# Recognizing a strand edge and its surroundings on a DUF952 protein

A tryptophan, offering both a broad aromatic face and a hydrogen-bond donor, lies just before the last strand of the target, a DUF952 domain-containing protein from Alphaproteobacteria. An 86-residue minibinder, initially without a reliable pose on this protein, was altered by a script.

Target sequence: MADRIVYKILTSAEHEIFERTGSFSGSPADLADGFIHFSTGAQVPGTLDRHFSGQSDLMLLAVDCGLLDPAAMRWEPARGGQLFPHLYAVLPWGAVVAVCPVTRDANGQVQLPV

Starting binder: MSETEEILERFLERPLEKAEDADEVEVKVYFEKDPNGKYRLTIEYTLEKNGEIIPFVVYFKPFTDKKSEELAEKIRKRIAKKARKR

Backbone model:
Amino acid sequence: MADRIVYKILTSAEHEIFERTGSFSGSPADLADGFIHFSTGAQVPGTLDRHFSGQSDLMLLAVDCGLLDPAAMRWEPARGGQLFPHLYAVLPWGAVVAVCPVTRDANGQVQLPV
Amino acid sequence: MSETEEILERFLERPLEKAEDADEVEVKVYFEKDPNGKYRLTIEYTLEKNGEIIPFVVYFKPFTDKKSEELAEKIRKRIAKKARKR
């Protein structure tokens, strides 16, 4: 099966608000671009290195695309020419199936369940 | 197999792979209340490889109360079986 699960990286504060309110309209970068940025599992390390380097208190959210409006999901080229999943809608908490704190090992490498 | 179990198993594939390659593995699987009073299924991994300890945790949204303990036991058995193959 193609990538049914896509991933969002949030600060712990953003995660708390999202869970409490039930919806997520976007981080500052998402709002600036007009869509919510996701990553595939393979893309998560690159996203962390490029956009979240050195940051602590991050959460990785696993999102089930089957619980999203397929008309709002687009796979679009971004840096490096790869296709990235973009959501042109508000992300409902009901589409989140798992949450995982991001940890780094002694060498600074990210340790993820994906 | 339910769709929920399928998603859970996909999410666990990489930790299971890492557990097979580790020198030591400790895995805890339990059902608990989060800080907001909602139930979640928590999997804690502590893997040791070449003296390096790699901890990570996964929180899953609750399924239904009646199947959560049964599912947690299935996960524990699968992780333990994978961790013992070295």

All structures were computed, and each verdict reflects a predicted interface score rather than a measured affinity. Every variant was built from and compared with the reference, the best design up to that point.

## The binder's first helix and third strand

F11->H + N36->R + V58->N was inferior by the score. It exchanged two hydrophobic side chains for polar ones, but neither design had a dependable pose, so contacts could not explain the difference.

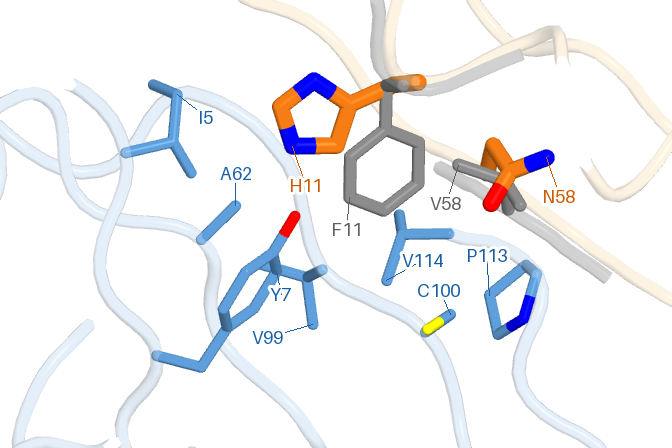
Binder changes F11->H and V58->N are shown with old side chains in gray, new ones in orange, and target residues including Y7, C100 and P113 in blue. Only one of the repeated predictions is pictured each time, with dashes for its possible hydrogen bonds; the text follows the consensus of the predictions, so the two can differ.

The predicted effect of E52->K + P55->A was negative. This pair reversed a charge and removed a proline in the third strand, with the binder's placement still unresolved.

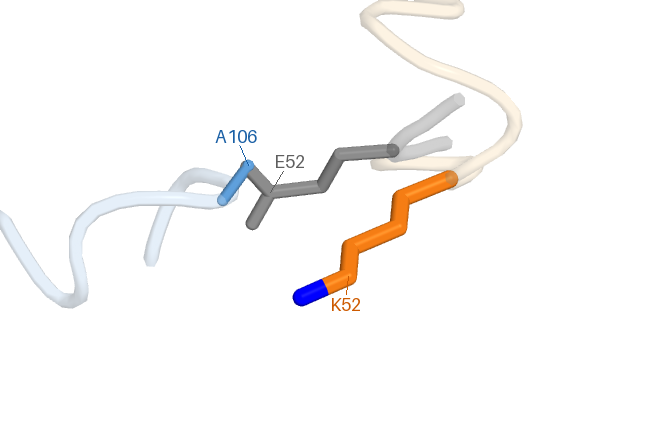
E52->K is shown with target A106, the old binder superimposed on the new pose.

E3->S + K61->Y was predicted to boost binding and became the reference. A defined pose emerged in which binder Y61 hydrogen-bonded to target E19, lay against E19, W93 and V99, and paired its backbone with V97. Tyrosine suits such a mixed surface, its ring covering nonpolar groups while its hydroxyl meets a carboxylate. Since binder S3 only grazed target R4 and D64, Y61 was the likelier cause, though it was not tested alone.

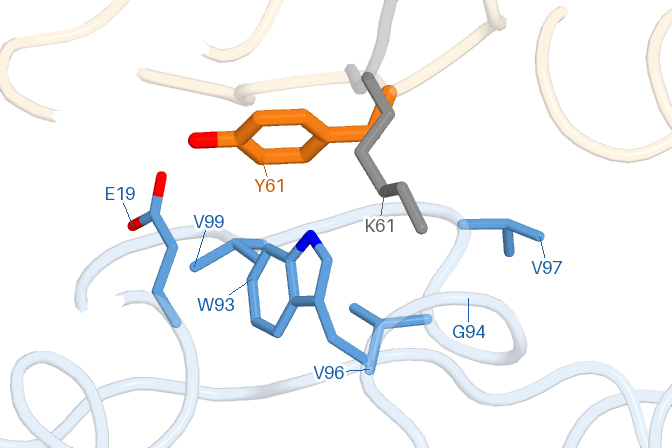
K61->Y is shown with target E19, W93, V97 and V99.

## Along the target's last strand and tail

With E52->F + I54->H, the modelled interface deteriorated. Binder E52 had hydrogen-bonded to the backbone of target A106, whereas phenylalanine found no lasting partner. H54 settled against target Q111, but binder K18 lost its hydrogen bond to that residue, and binder F11 left target P113.

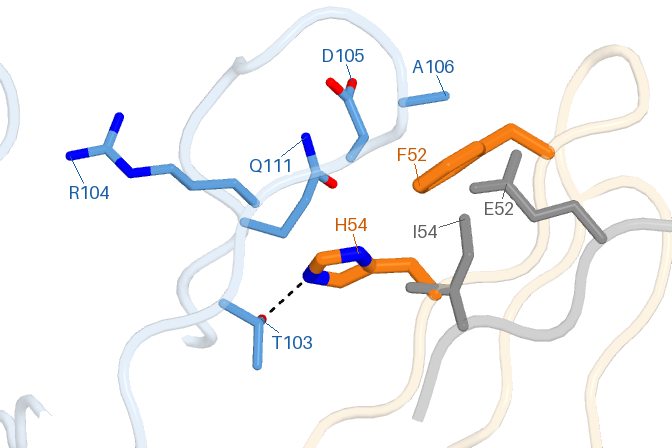
I54->H and E52->F are shown with target T103, A106 and Q111.

F56->N left the score essentially unchanged. The ring had rested on target Q111, while asparagine merely brushed target T103, suggesting that this aromatic contact was dispensable.

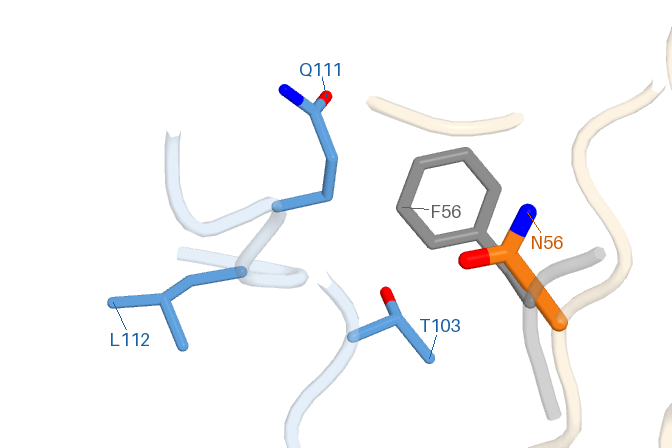
F56->N is shown with target T103, Q111 and L112.

I7->F + R10->Q + Y59->K was expected to reduce affinity, and the pose became uncertain. Binder I7 had fitted against target I5 and V97, R10 had made only glancing contacts, and Y59 had both covered target V99 and paired with its backbone. Crowding at position 7 or a charge beside the valine might have been responsible.

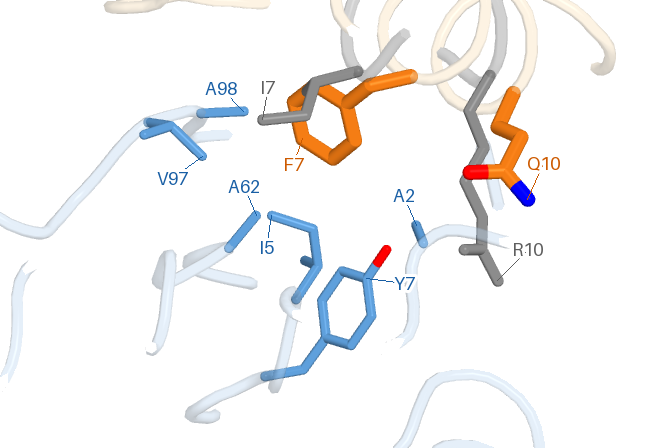
I7->F and R10->Q are shown with target I5, Y7, V97 and A98.

E52->A + Y61->G was far inferior by the score, leaving no reliable pose. Alanine could not reproduce the side-chain bond to target A106. Glycine removed the ring that had spanned target E19, W93 and V99, and its flexibility may also have loosened the strand pairing.

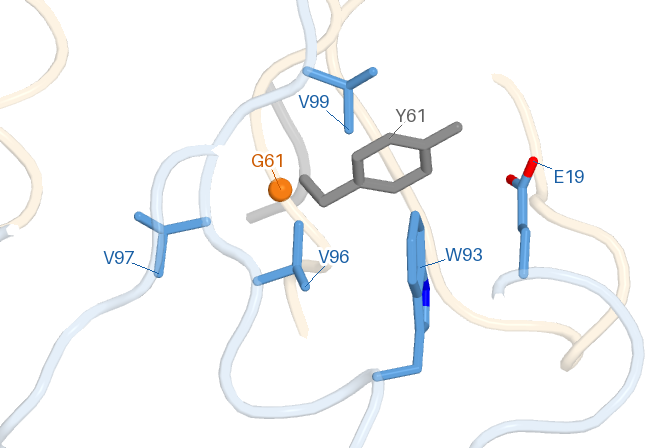
Y61->G is shown with target E19, W93, V97 and V99.

## The flanks at target P113 and E19

R14->K + N36->A + V57->A made little predicted difference and was not retained. Binder position 14 moved from target P113 to V114, and the two alanines turned marginal contacts into packing on target E19 and P101. Binder E52 also approached the like-charged target D105, possibly offsetting any gain.

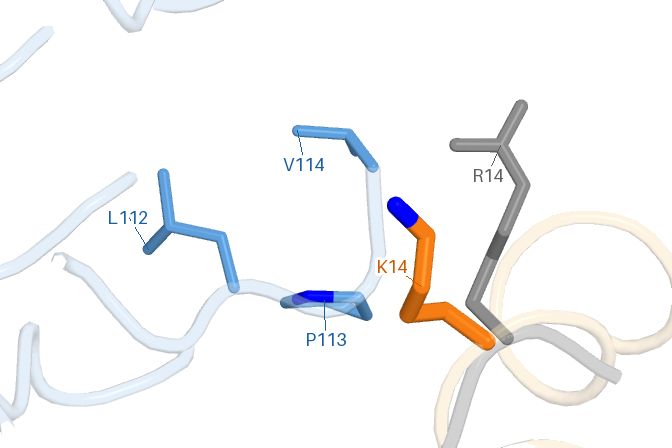
R14->K is shown with target L112, P113 and V114.

R10->A + K18->Q was predicted to diminish binding. Position 10 remained peripheral, but glutamine did not preserve the lysine's hydrogen bond to target Q111. Binder K38 and Y61 also lost packing on target E19 and V99, respectively. A new bond from binder N36 to the E19 backbone apparently did not compensate.

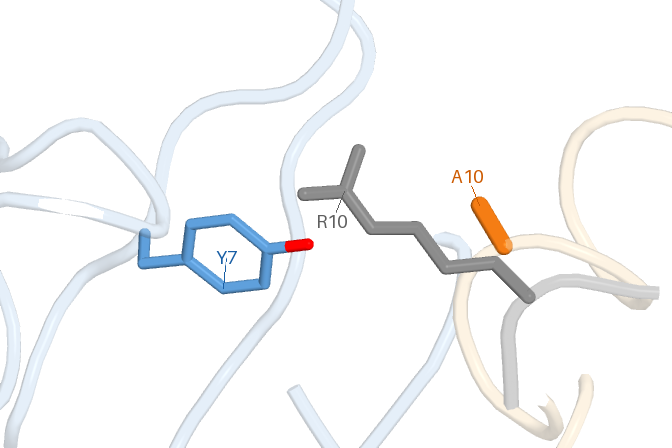
R10->A is shown with target Y7.

For K38->R + E52->Y + P55->K, the predicted effect was neutral, and the reference stood. Arginine kept the lysine's contact with target W93 and hydrogen-bonded to the backbone of target E19, while position 55 still skimmed target T103. The bond to target A106 disappeared, suggesting that it was not essential and that losing Y61 had been the more damaging half of E52->A + Y61->G.

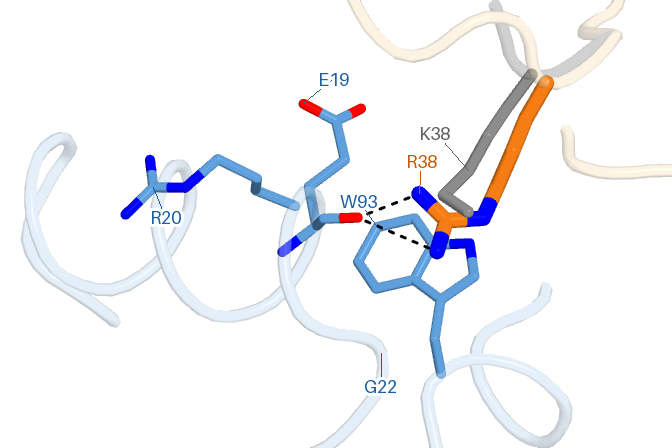
K38->R is shown with target E19, R20, G22 and W93.

## From target W93 into the strand

The modelled interface improved with T4->G + F60->Y, and both changes were carried forward. The ring at binder position 60 moved from target A98 to V97, while position 4 had no persistent contact in either form. The ring's new seat was a plausible explanation, although an indirect effect of glycine remained possible.

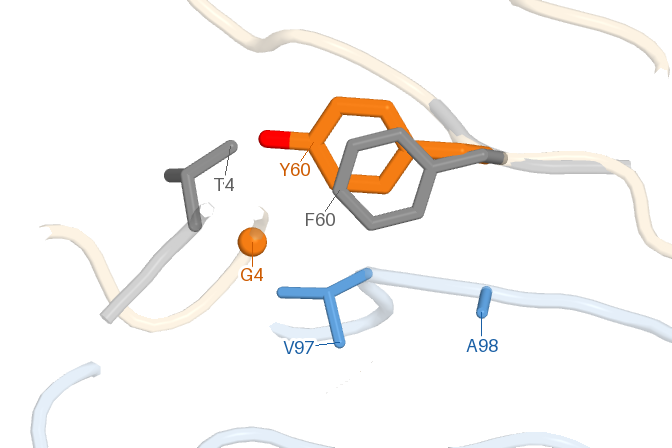
F60->Y and T4->G are shown with target V97 and A98.

K38->R + I54->D + F56->N was superior by the score and became the reference. The pose shifted, and where lysine had lain against target E19 and W93, arginine contacted W93 and G94 and hydrogen-bonded to the backbones of W93 and V96. Its guanidinium group is well suited to bridging carbonyls. Binder D34 gained a hydrogen bond to W93, and binder N36 packed against it.

In exchange, binder position 56 left target Q111 and P113, and binder I7, F11 and R14 lost packing on target V97, V114 and P113, respectively. Position 54 stayed disengaged. K38->R and F56->N had each appeared in a neutral variant, so the benefit probably depended on their context.

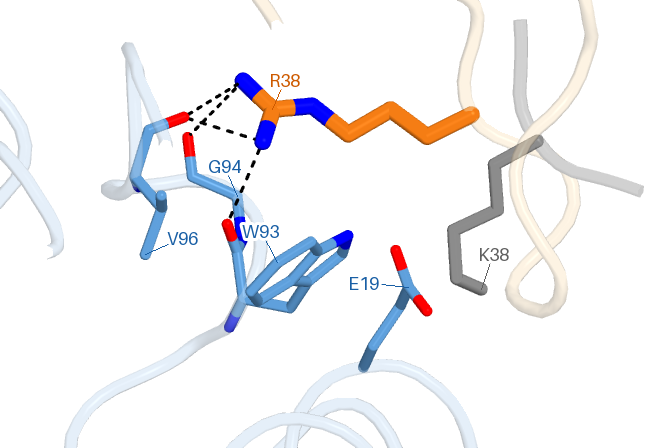
K38->R is shown with target E19, W93, G94 and V96.

## The nonpolar surface from target V97 to V114

I7->L + R14->K + V58->M was expected to enhance affinity, and all three changes were kept. Leucine reached target V114, where isoleucine had lacked a steady partner. Lysine traded a hydrogen bond to the backbone of target L112 for packing on Q111. Valine had touched target C100, and the longer methionine extended to P113. Together they seemed to fit the target's tail more closely in the shifted pose.

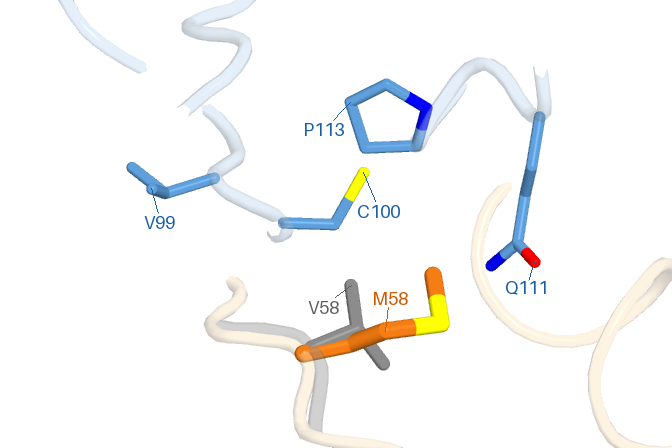
V58->M is shown with target V99, C100, Q111 and P113.

Y60->F + F63->M had a negative predicted effect. The ring exchanged a faint contact with target V97 for packing on A98, and position 63 remained out of contact. Binder F11 gained target Y7, C100 and P113 as binder M58 lost P113. This agreed with a preference for tyrosine at position 60, though neither comparison isolated it.

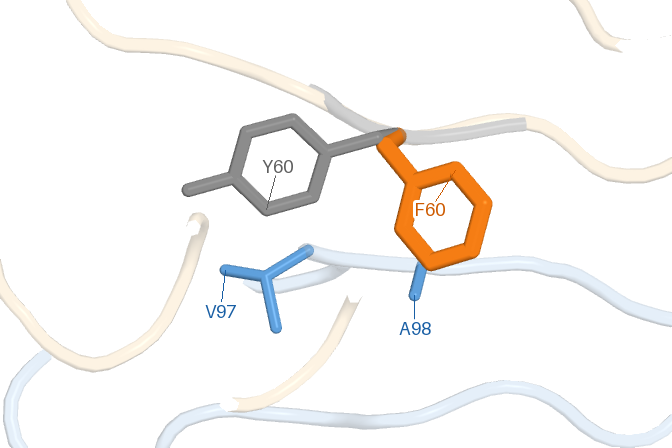
Y60->F is shown with target V97 and A98.

## The rim at target R20, Q111 and V114

P35->Y was predicted to boost binding and entered the reference. Proline had touched only target E19, whereas tyrosine lay against both E19 and R20 and hydrogen-bonded to E19 through its own backbone. This single change supplied a larger surface and the amide hydrogen that proline lacks, and both probably helped.

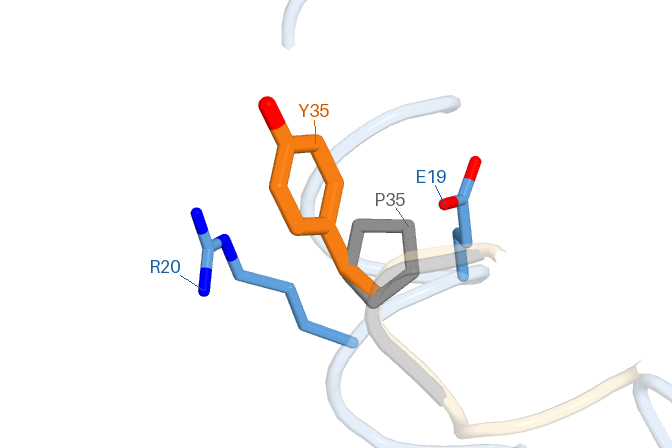
P35->Y is shown with target E19 and R20.

With Y45->F + R76->K, the modelled interface deteriorated sharply. Removing the hydroxyl abolished a hydrogen bond to target Q111, while position 76 had no steady contact before or after. Binder L7, R10 and F11 all left target V114, with F11 moving onto target Y7, C100 and P113. The Y45 bond may therefore have held the tail in register with the first helix.

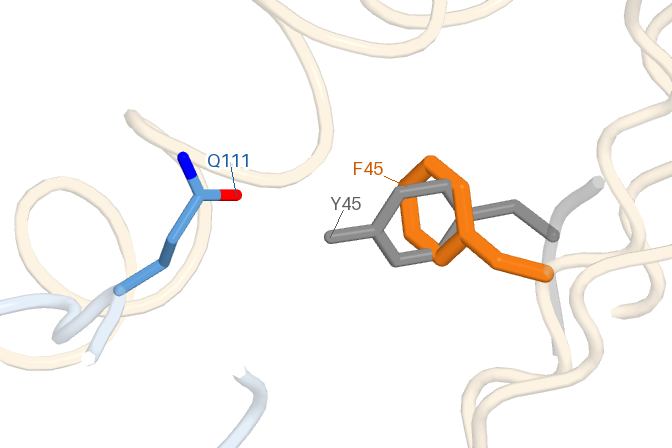
Y45->F is shown with target Q111.

F11->A + T64->D was expected to reduce affinity greatly. The phenyl ring had covered target A98 and V114, but alanine scarcely reached P113. Position 64 stayed off the interface, making the lost ring the likelier cause. Binder Y60 took up contact with A98 and V114 without rescuing the score.

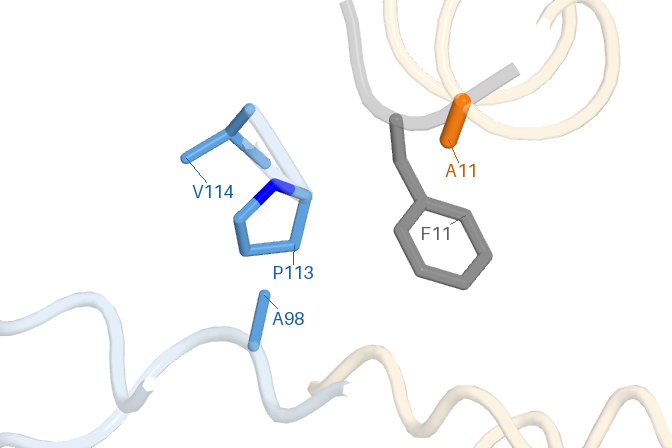
F11->A is shown with target A98, P113 and V114.

## The assembled interface

The best design was the reference established by P35->Y. Far superior to the start by the score, and with a confidently predicted interface, it carried E3->S + T4->G + I7->L + R14->K + P35->Y + K38->R + I54->D + F56->N + V58->M + F60->Y + K61->Y.

Final binder: MSSGEELLERFLEKPLEKAEDADEVEVKVYFEKDYNGRYRLTIEYTLEKNGEIDPNVMYYYPFTDKKSEELAEKIRKRIAKKARKR

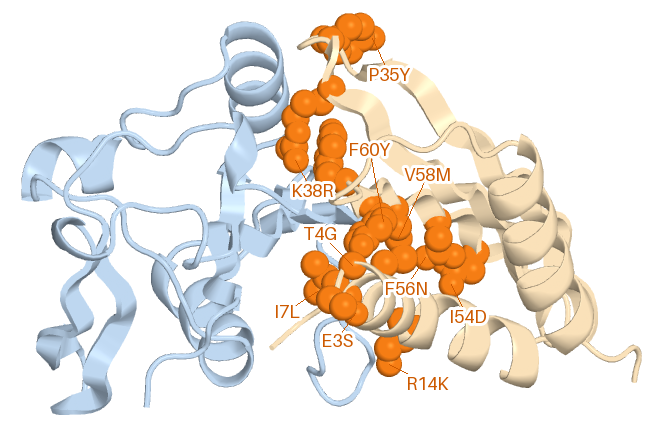
The whole final complex is shown with the target in pale blue, the binder in pale orange, and side chains that differ from the start as orange spheres.

The predictions favored a binder that paired with the target's strand and held both flanks. At the centre, binder Y59 and Y61 made backbone bonds to target V99 and V97, with the Y61 ring against W93. On one flank, the preferred side chains were a tyrosine at binder position 35, covering target E19 and R20, and an arginine at 38, bonding to the backbone of target W93 and V96. Binder N36 added hydrogen bonds there, and R40 formed a salt bridge with target E19, perhaps tempering the nearby like charge of binder D34.

On the other flank, the models favored sizeable hydrophobic side chains at binder positions 7, 11 and 58 against the nonpolar strand and tail, with hydrogen-bonding groups at 18 and 45 for target Q111. Binder positions 52 and 56 appeared more tolerant. The changes to avoid, each inferred from variants with several changes, were removing the ring at 11 or 61, dropping the hydroxyl at 45 or 60, replacing K18 with glutamine, and placing lysine at 59.